The target was glutaredoxin, a small thiol redox protein.

Target sequence: MELIGYSKCGTCQKARKYLSARDIRYVWREITEKPPTMEELRGILYSGVELKRLLNTSGQVYRELNIKEMLVSMDVEEVLRLLSKNPMLVKRPILMTCDGNTLVGFNEEEWNKTIK

The binder was a nanobody with this starting sequence: QVQLVETGGGLVQAGGSLRLSCAASGNIDSSYDMGWFRQAPGKQRELVAAIDDKGPPYYADSVKGRFTISRDNTKGSVYLQMNSLKPEDTAVYYCAAAKLSVGAKPDTYWGRGTQVTVSS

Backbone model:
Amino acid sequence: MELIGYSKCGTCQKARKYLSARDIRYVWREITEKPPTMEELRGILYSGVELKRLLNTSGQVYRELNIKEMLVSMDVEEVLRLLSKNPMLVKRPILMTCDGNTLVGFNEEEWNKTIK
Amino acid sequence: QVQLVETGGGLVQAGGSLRLSCAASGNIDSSYDMGWFRQAPGKQRELVAAIDDKGPPYYADSVKGRFTISRDNTKGSVYLQMNSLKPEDTAVYYCAAAKLSVGAKPDTYWGRGTQVTVSS
């Protein structure tokens, strides 16, 4: 498993505690040091994740760039490129499992259904 | 409704070539993106190549220049030509089709996979 997140994010730390409490091994990935690539983001969509769920709507970058209005005129490729260039726009944490599941954002109920 | 079936996998020596084919049953039209993924034992499934109806094909950096994706929209088929194969290309290869959009949940179909083994 790989867990992508931001070390100063409280939700990311909740996800790390969730995995540790269950003795689940994972590799931590700091989103600002190793941002998700176009390849990885596209793969997340193929896994069944809605593109809008990948957007961090509560961040400063989202507000400052007026992302909500930009999305009206953007296609999928353009949004993925935006996210790959602006890792703080990416919703976190992201858990990628070895069986091909992807969980975006921490929700204990959703994580309980997918993990174990 | 839609089933994807991969063929063309097998055992090949390093430096060799394989051509994977993926046939779709049901209605896969040009609005679907199609792609190839692979998964080696103990690793995460990764996108290898993808093709849509608008832009150039997408390739993972690890396969650029060696792999070529193509599609036949009249058959709903997608192909992966794999040249200069390396042992690290050994994996189960999966065909996928997805109707991606900004505002809706993806409509995604997966094949069952075909094994590719590259011996040194």

The site centred on a target helix bearing E39, R42, L45 and Y46, the loop from G48 to E50, and a neighbouring stretch from D75 to E77. Numbering is sequential along each chain and follows no antibody scheme. Nothing was measured experimentally; all structures and binding effects were computational predictions.

The first design, T108I, replaced a CDR3 threonine that rested against target Y46. As a result, predicted affinity decreased sharply. No reliable binding pose emerged, so contacts could not explain the loss, though isoleucine's extra bulk or missing hydroxyl may have mattered.

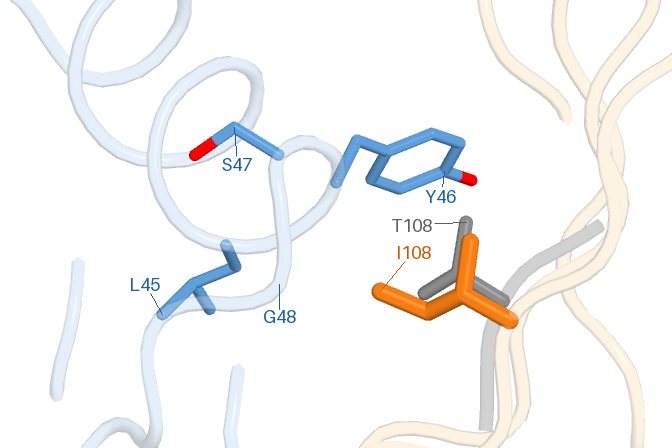
T108I near target L45, Y46, S47 and G48, with the old side chain gray, the new orange and target residues blue. Only one of the repeated predictions is pictured each time, with dashes for its possible hydrogen bonds; only those that persist from model to model count as bonds in the text.

A97D put a charge on a CDR3 position that only grazed target Y46. Under this substitution, modelled affinity moved far downward. The binder could not be placed with confidence; possibly a carboxylate was hard to accommodate at the base of the loop.

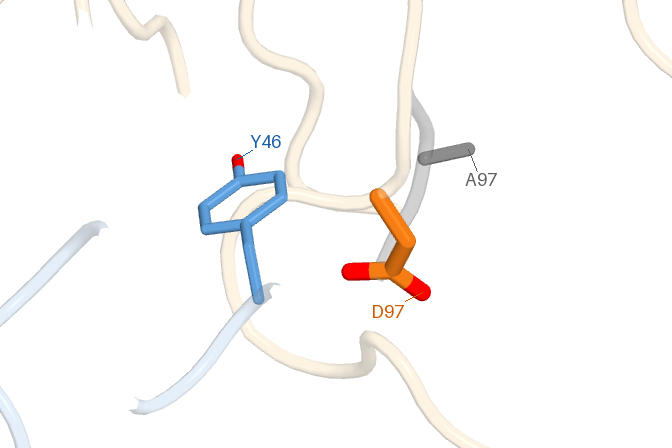
A97D laid onto the earlier pose, beside target Y46.

L100V shortened a CDR3 leucine lying against target L45 and V76. Set against the running best, the variant was predicted to be a much weaker binder. Its pose was uncertain, but valine may have been too short to reach this hydrophobic patch.

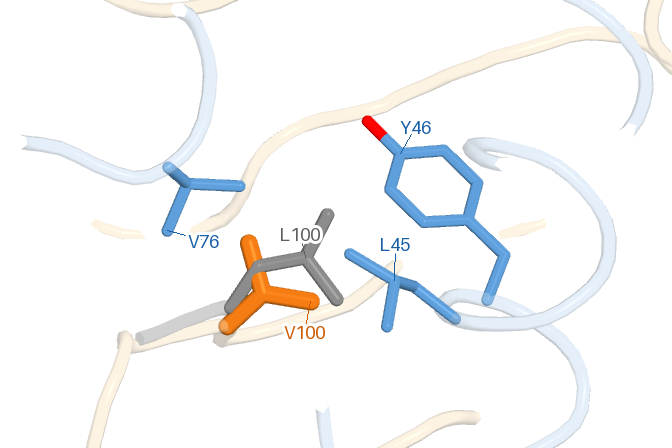
L100V with target L45, Y46 and V76.

P106Y replaced the CDR3 proline nestled against target G48 and V49. As a result, computed affinity decreased greatly. No dependable complex formed, perhaps because a large ring fitted poorly against this target loop.

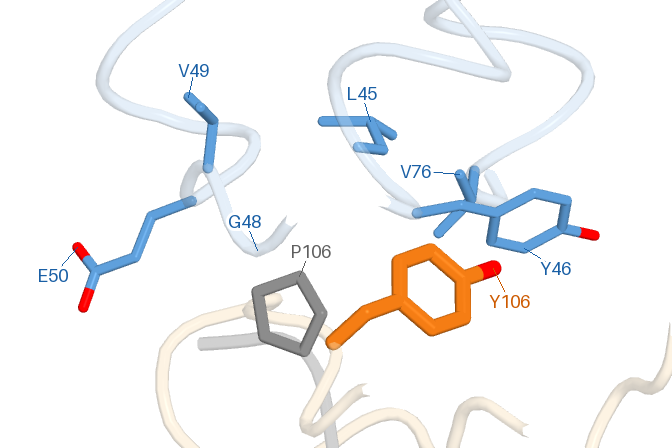
P106Y with nearby target residues, including G48 and V49.

P106M offered a flexible side chain to the same target pair, G48 and V49. Under it, predicted affinity moved steeply downward. The pose was again unresolved, suggesting that proline's compact shape or backbone restraint mattered more than hydrophobicity alone.

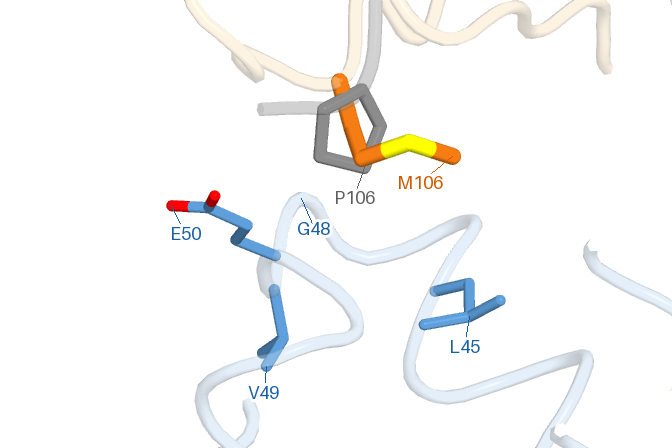
P106M laid onto the earlier pose, near target G48 and V49.

D33S removed the charge from a CDR1 residue that brushed target Y46. The variant was modelled as roughly equivalent to the running best and was not kept. S33 hydrogen-bonded to target Y46, while binder D52 formed a salt bridge with target R42 but approached the like-charged target E77. These effects may have cancelled.

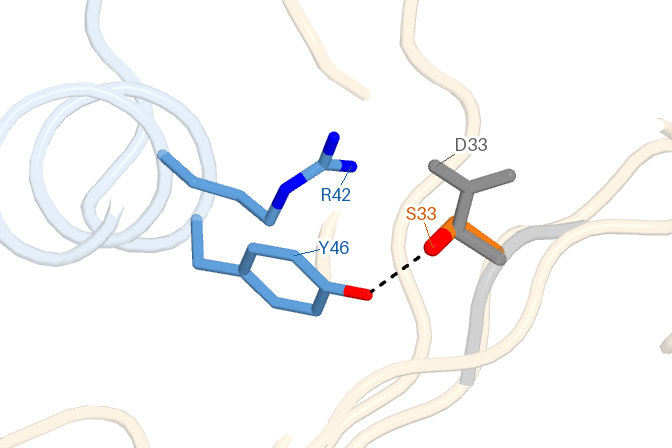
D33S with target R42 and Y46.

A98M enlarged a CDR3 alanine in contact with target Y46. Predicted affinity held, and alanine stayed. M98 still met Y46, but the pose shifted: binder D33 and L47 gained contacts with that tyrosine, binder F37 left it and target G43, and binder Q39 lost its hydrogen bond to the target C98 backbone. The bulk apparently traded some contacts for others.

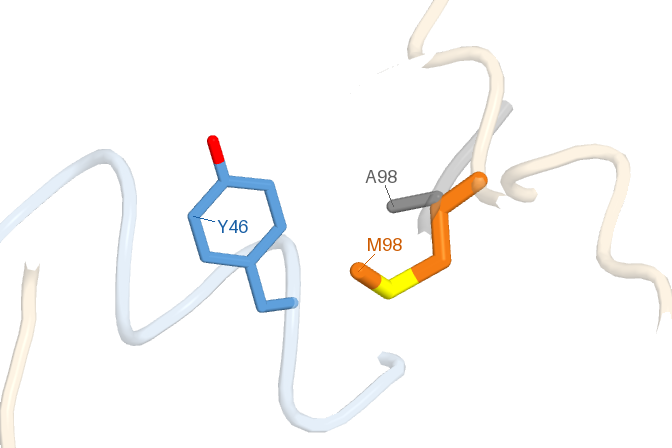
A98M beside target Y46.

K105H changed a CDR3 lysine that lightly touched target G48 and E50. Under it, computed affinity moved far downward. No trustworthy pose remained, and the lysine's faint contacts did not explain so large a loss.

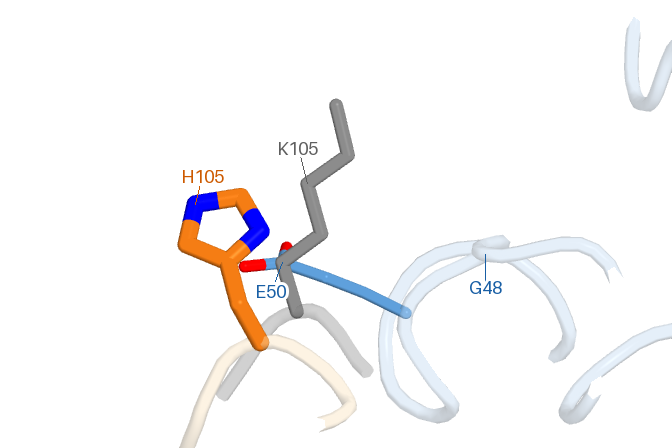
K105H with target G48 and E50.

V102N placed an amide where a CDR3 valine sat against target L51, D75 and V76. Against the running best, this was a far weaker predicted binder. Its placement was unreliable; plausibly, asparagine paid a price for shedding water beside two hydrophobic side chains.

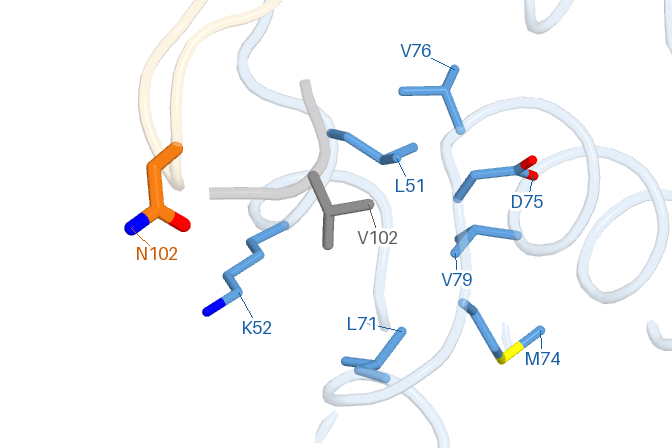
V102N laid onto the earlier pose, near target L51, D75 and V76.

D33E lengthened the CDR1 aspartate at the edge of target Y46 by one methylene. As a result, predicted affinity increased, and this design became the running best. E33 formed a salt bridge with target R42 and both hydrogen-bonded to Y46 and lay against it. Since serine had also bonded to Y46 without net benefit, the direct charge pairing and added packing likely made the difference.

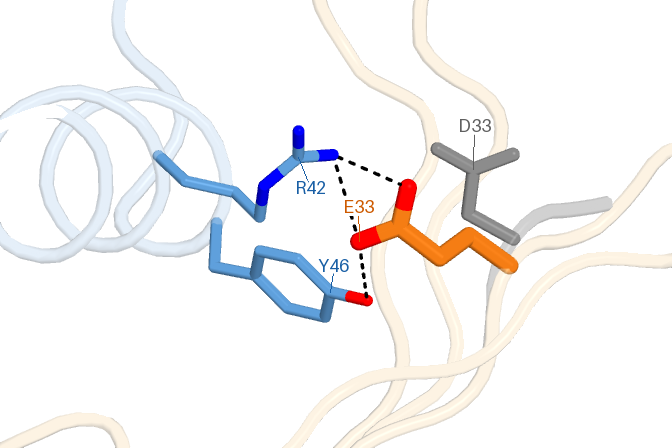
D33E with target R42 and Y46.

On the D33E background, G103A added a methyl group to a CDR3 glycine skimming target E50 and K52. Modelled affinity did not move appreciably, and glycine was retained. Alanine made only slight contact with E50, apparently adding little useful surface.

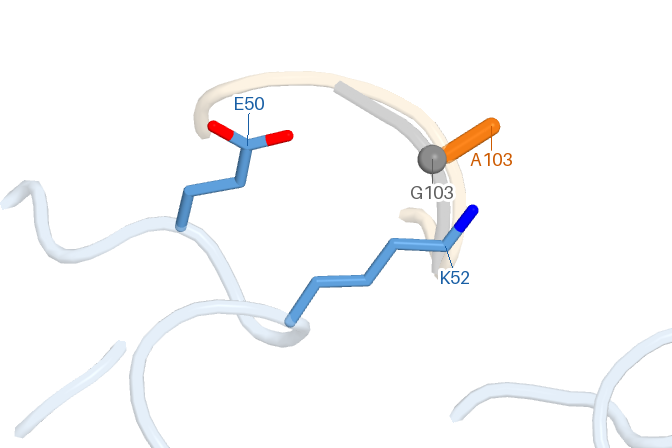
G103A with target E50 and K52.

P106F replaced the CDR3 proline, which now lay against target L45 as well as G48 and V49. The variant was predicted to bind far more weakly than the running best. Like tyrosine and methionine, phenylalanine gave no credible pose, reinforcing the inference that this position needed proline's size or rigidity.

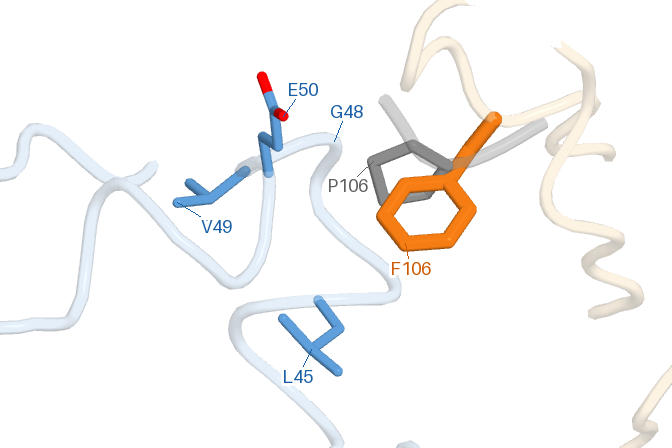
P106F laid onto the earlier pose, near target L45, G48 and V49.

Y59S trimmed a CDR2 tyrosine with no persistent target contact. Computed affinity held, and the substitution was not carried forward. S59 grazed target E39 and binder L100 gained contact with target Y46, seemingly too little to matter.

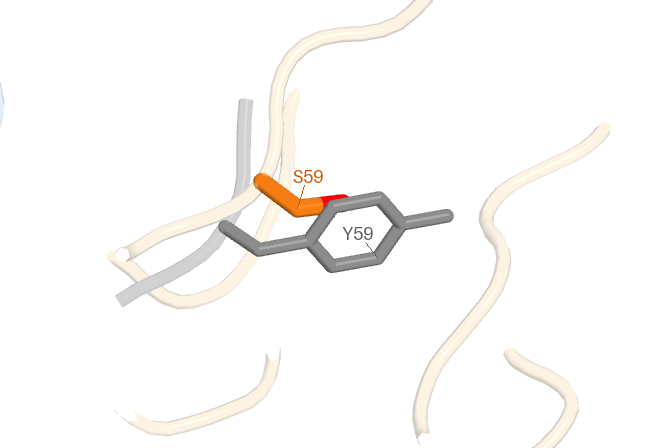
Y59S, with no target residue close enough to draw.

Y58H changed a CDR2 tyrosine that had contacted target E39 in the starting design but now only brushed target R42. Under it, predicted affinity moved upward, making D33E/Y58H the running best. H58 hydrogen-bonded to R42 and rested against it. The smaller ring, able to accept a hydrogen bond when neutral, probably suited the arginine better.

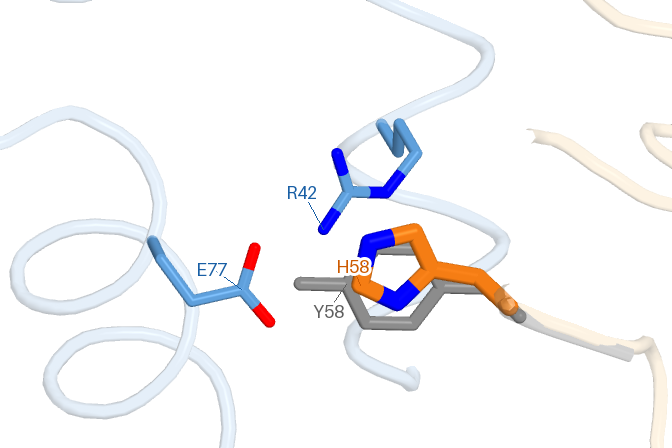
Y58H with target R42 and E77.

K105G removed the CDR3 side chain that skirted target G48 and E50. Set against the running best, the variant was a much weaker binder in the model. Its pose could not be established; glycine may have loosened the loop, although that would not explain the earlier loss with histidine.

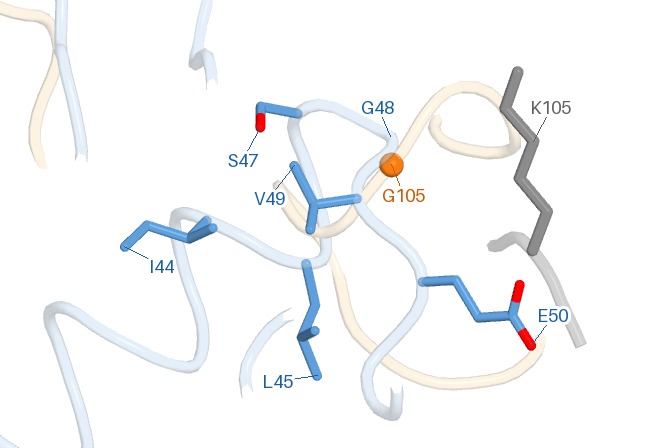
K105G laid onto the earlier pose, near target G48 and E50.

K105R exchanged the same lysine, at the fringe of target G48 and E50, for another cation. Predicted affinity held, and lysine stayed. Arginine kept both light contacts. Taken with histidine and glycine, this suggested a need for a long, positive side chain, perhaps to complement E50.

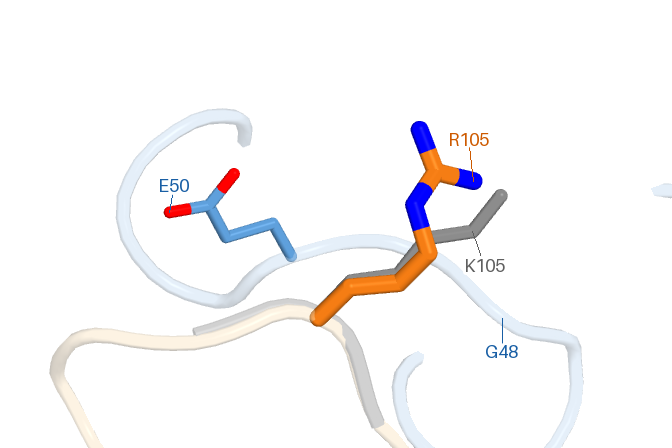
K105R with target G48 and E50.

P56I replaced a CDR2 proline that made no lasting contact with the target. Under it, computed affinity moved upward, and the design became the running best. I56 also lacked steady contact, but binder K54 gained a salt bridge with target D75, while binder E33 and D52 came near the like-charged target E77. Removing proline may have let CDR2 settle differently, with the new bridge outweighing the repulsion.

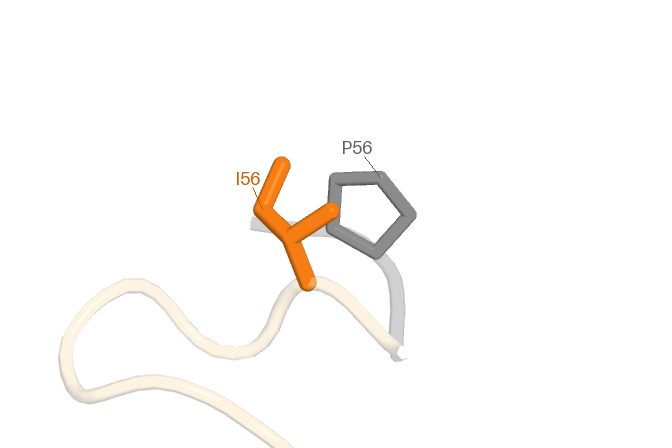
P56I, with no target residue close enough to draw.

H58Y restored tyrosine in place of the CDR2 histidine bonded to target R42. The variant was predicted to be a weaker binder than the running best, so histidine stayed. Y58 contacted target R42 and E77 and hydrogen-bonded to the latter, and binder E33 and D52 no longer crowded E77. However, the hydrogen bond to R42 and the bridge from binder K54 to target D75 were lost, and these were probably worth more.

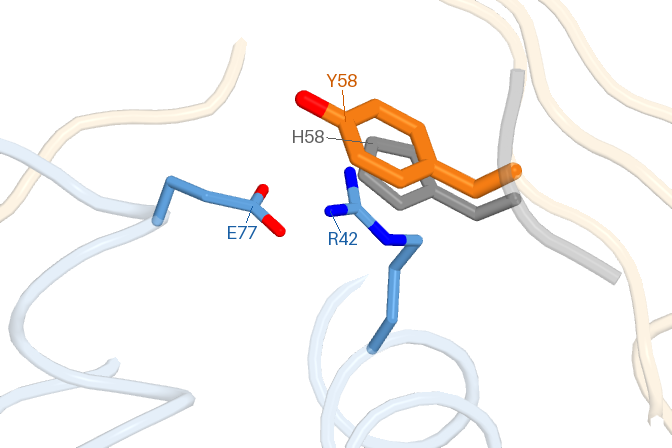
H58Y with target R42 and E77.

G35N added a side chain to a CDR1 glycine in marginal contact with target Y46. As a result, predicted affinity decreased sharply. Binder N35, L47 and A50 all gained packing against Y46, but binder A96 lost it, and binder E33 lost its salt bridge with target R42. Asparagine likely intruded on the space that seated Y46, disturbing the surrounding interface.

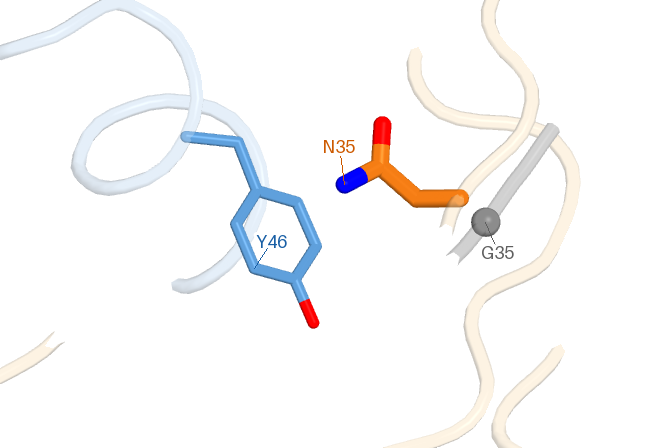
G35N beside target Y46.

The best design overall was D33E/Y58H/P56I, with a confidently modelled interface and predicted binding far better than that of the start.

Final sequence: QVQLVETGGGLVQAGGSLRLSCAASGNIDSSYEMGWFRQAPGKQRELVAAIDDKGIPHYADSVKGRFTISRDNTKGSVYLQMNSLKPEDTAVYYCAAAKLSVGAKPDTYWGRGTQVTVSS

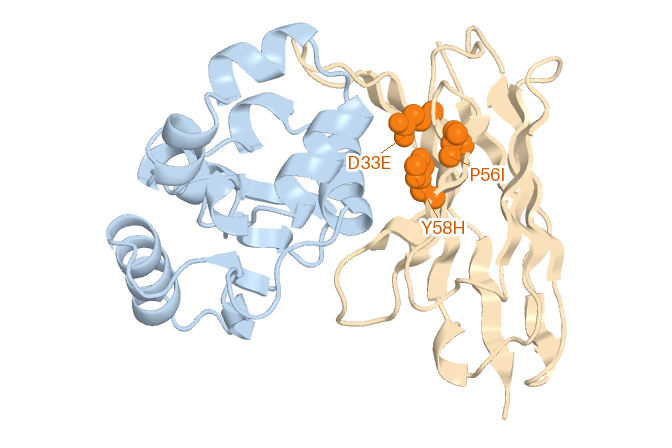
The final complex, with the target pale blue, the binder pale orange and the D33E/Y58H/P56I side chains as orange spheres.

The predictions favored a binder that surrounded target Y46 while leaving it room: aromatic F37 and W110, small G35, A96 and A98, and T108, which in the final model also hydrogen-bonded to the tyrosine's backbone. Beside this, they favored hydrophobic binder L100 and V102 against target L45, L51 and V76, proline at binder 106 against the target loop, and lysine or arginine at binder 105. Framework Q39 and Q44 bonded to the target backbone at C98 and M96, and framework L47 lay against target E39 and R42, though these three were never varied.

The predicted gains lay around the target's charged residues. Target R42 was best served by a long acidic side chain at binder 33 and a compact hydrogen-bonding ring at 58, while isoleucine at 56 appeared to help binder K54 reach target D75. The predictions disfavored asparagine at binder 35 or 102, aspartate at 97, a shorter side chain at 100, histidine or glycine at 105, bulky replacements at 106 and isoleucine at 108. They also disfavored new contacts gained at the expense of the salt bridges to target R42 and D75.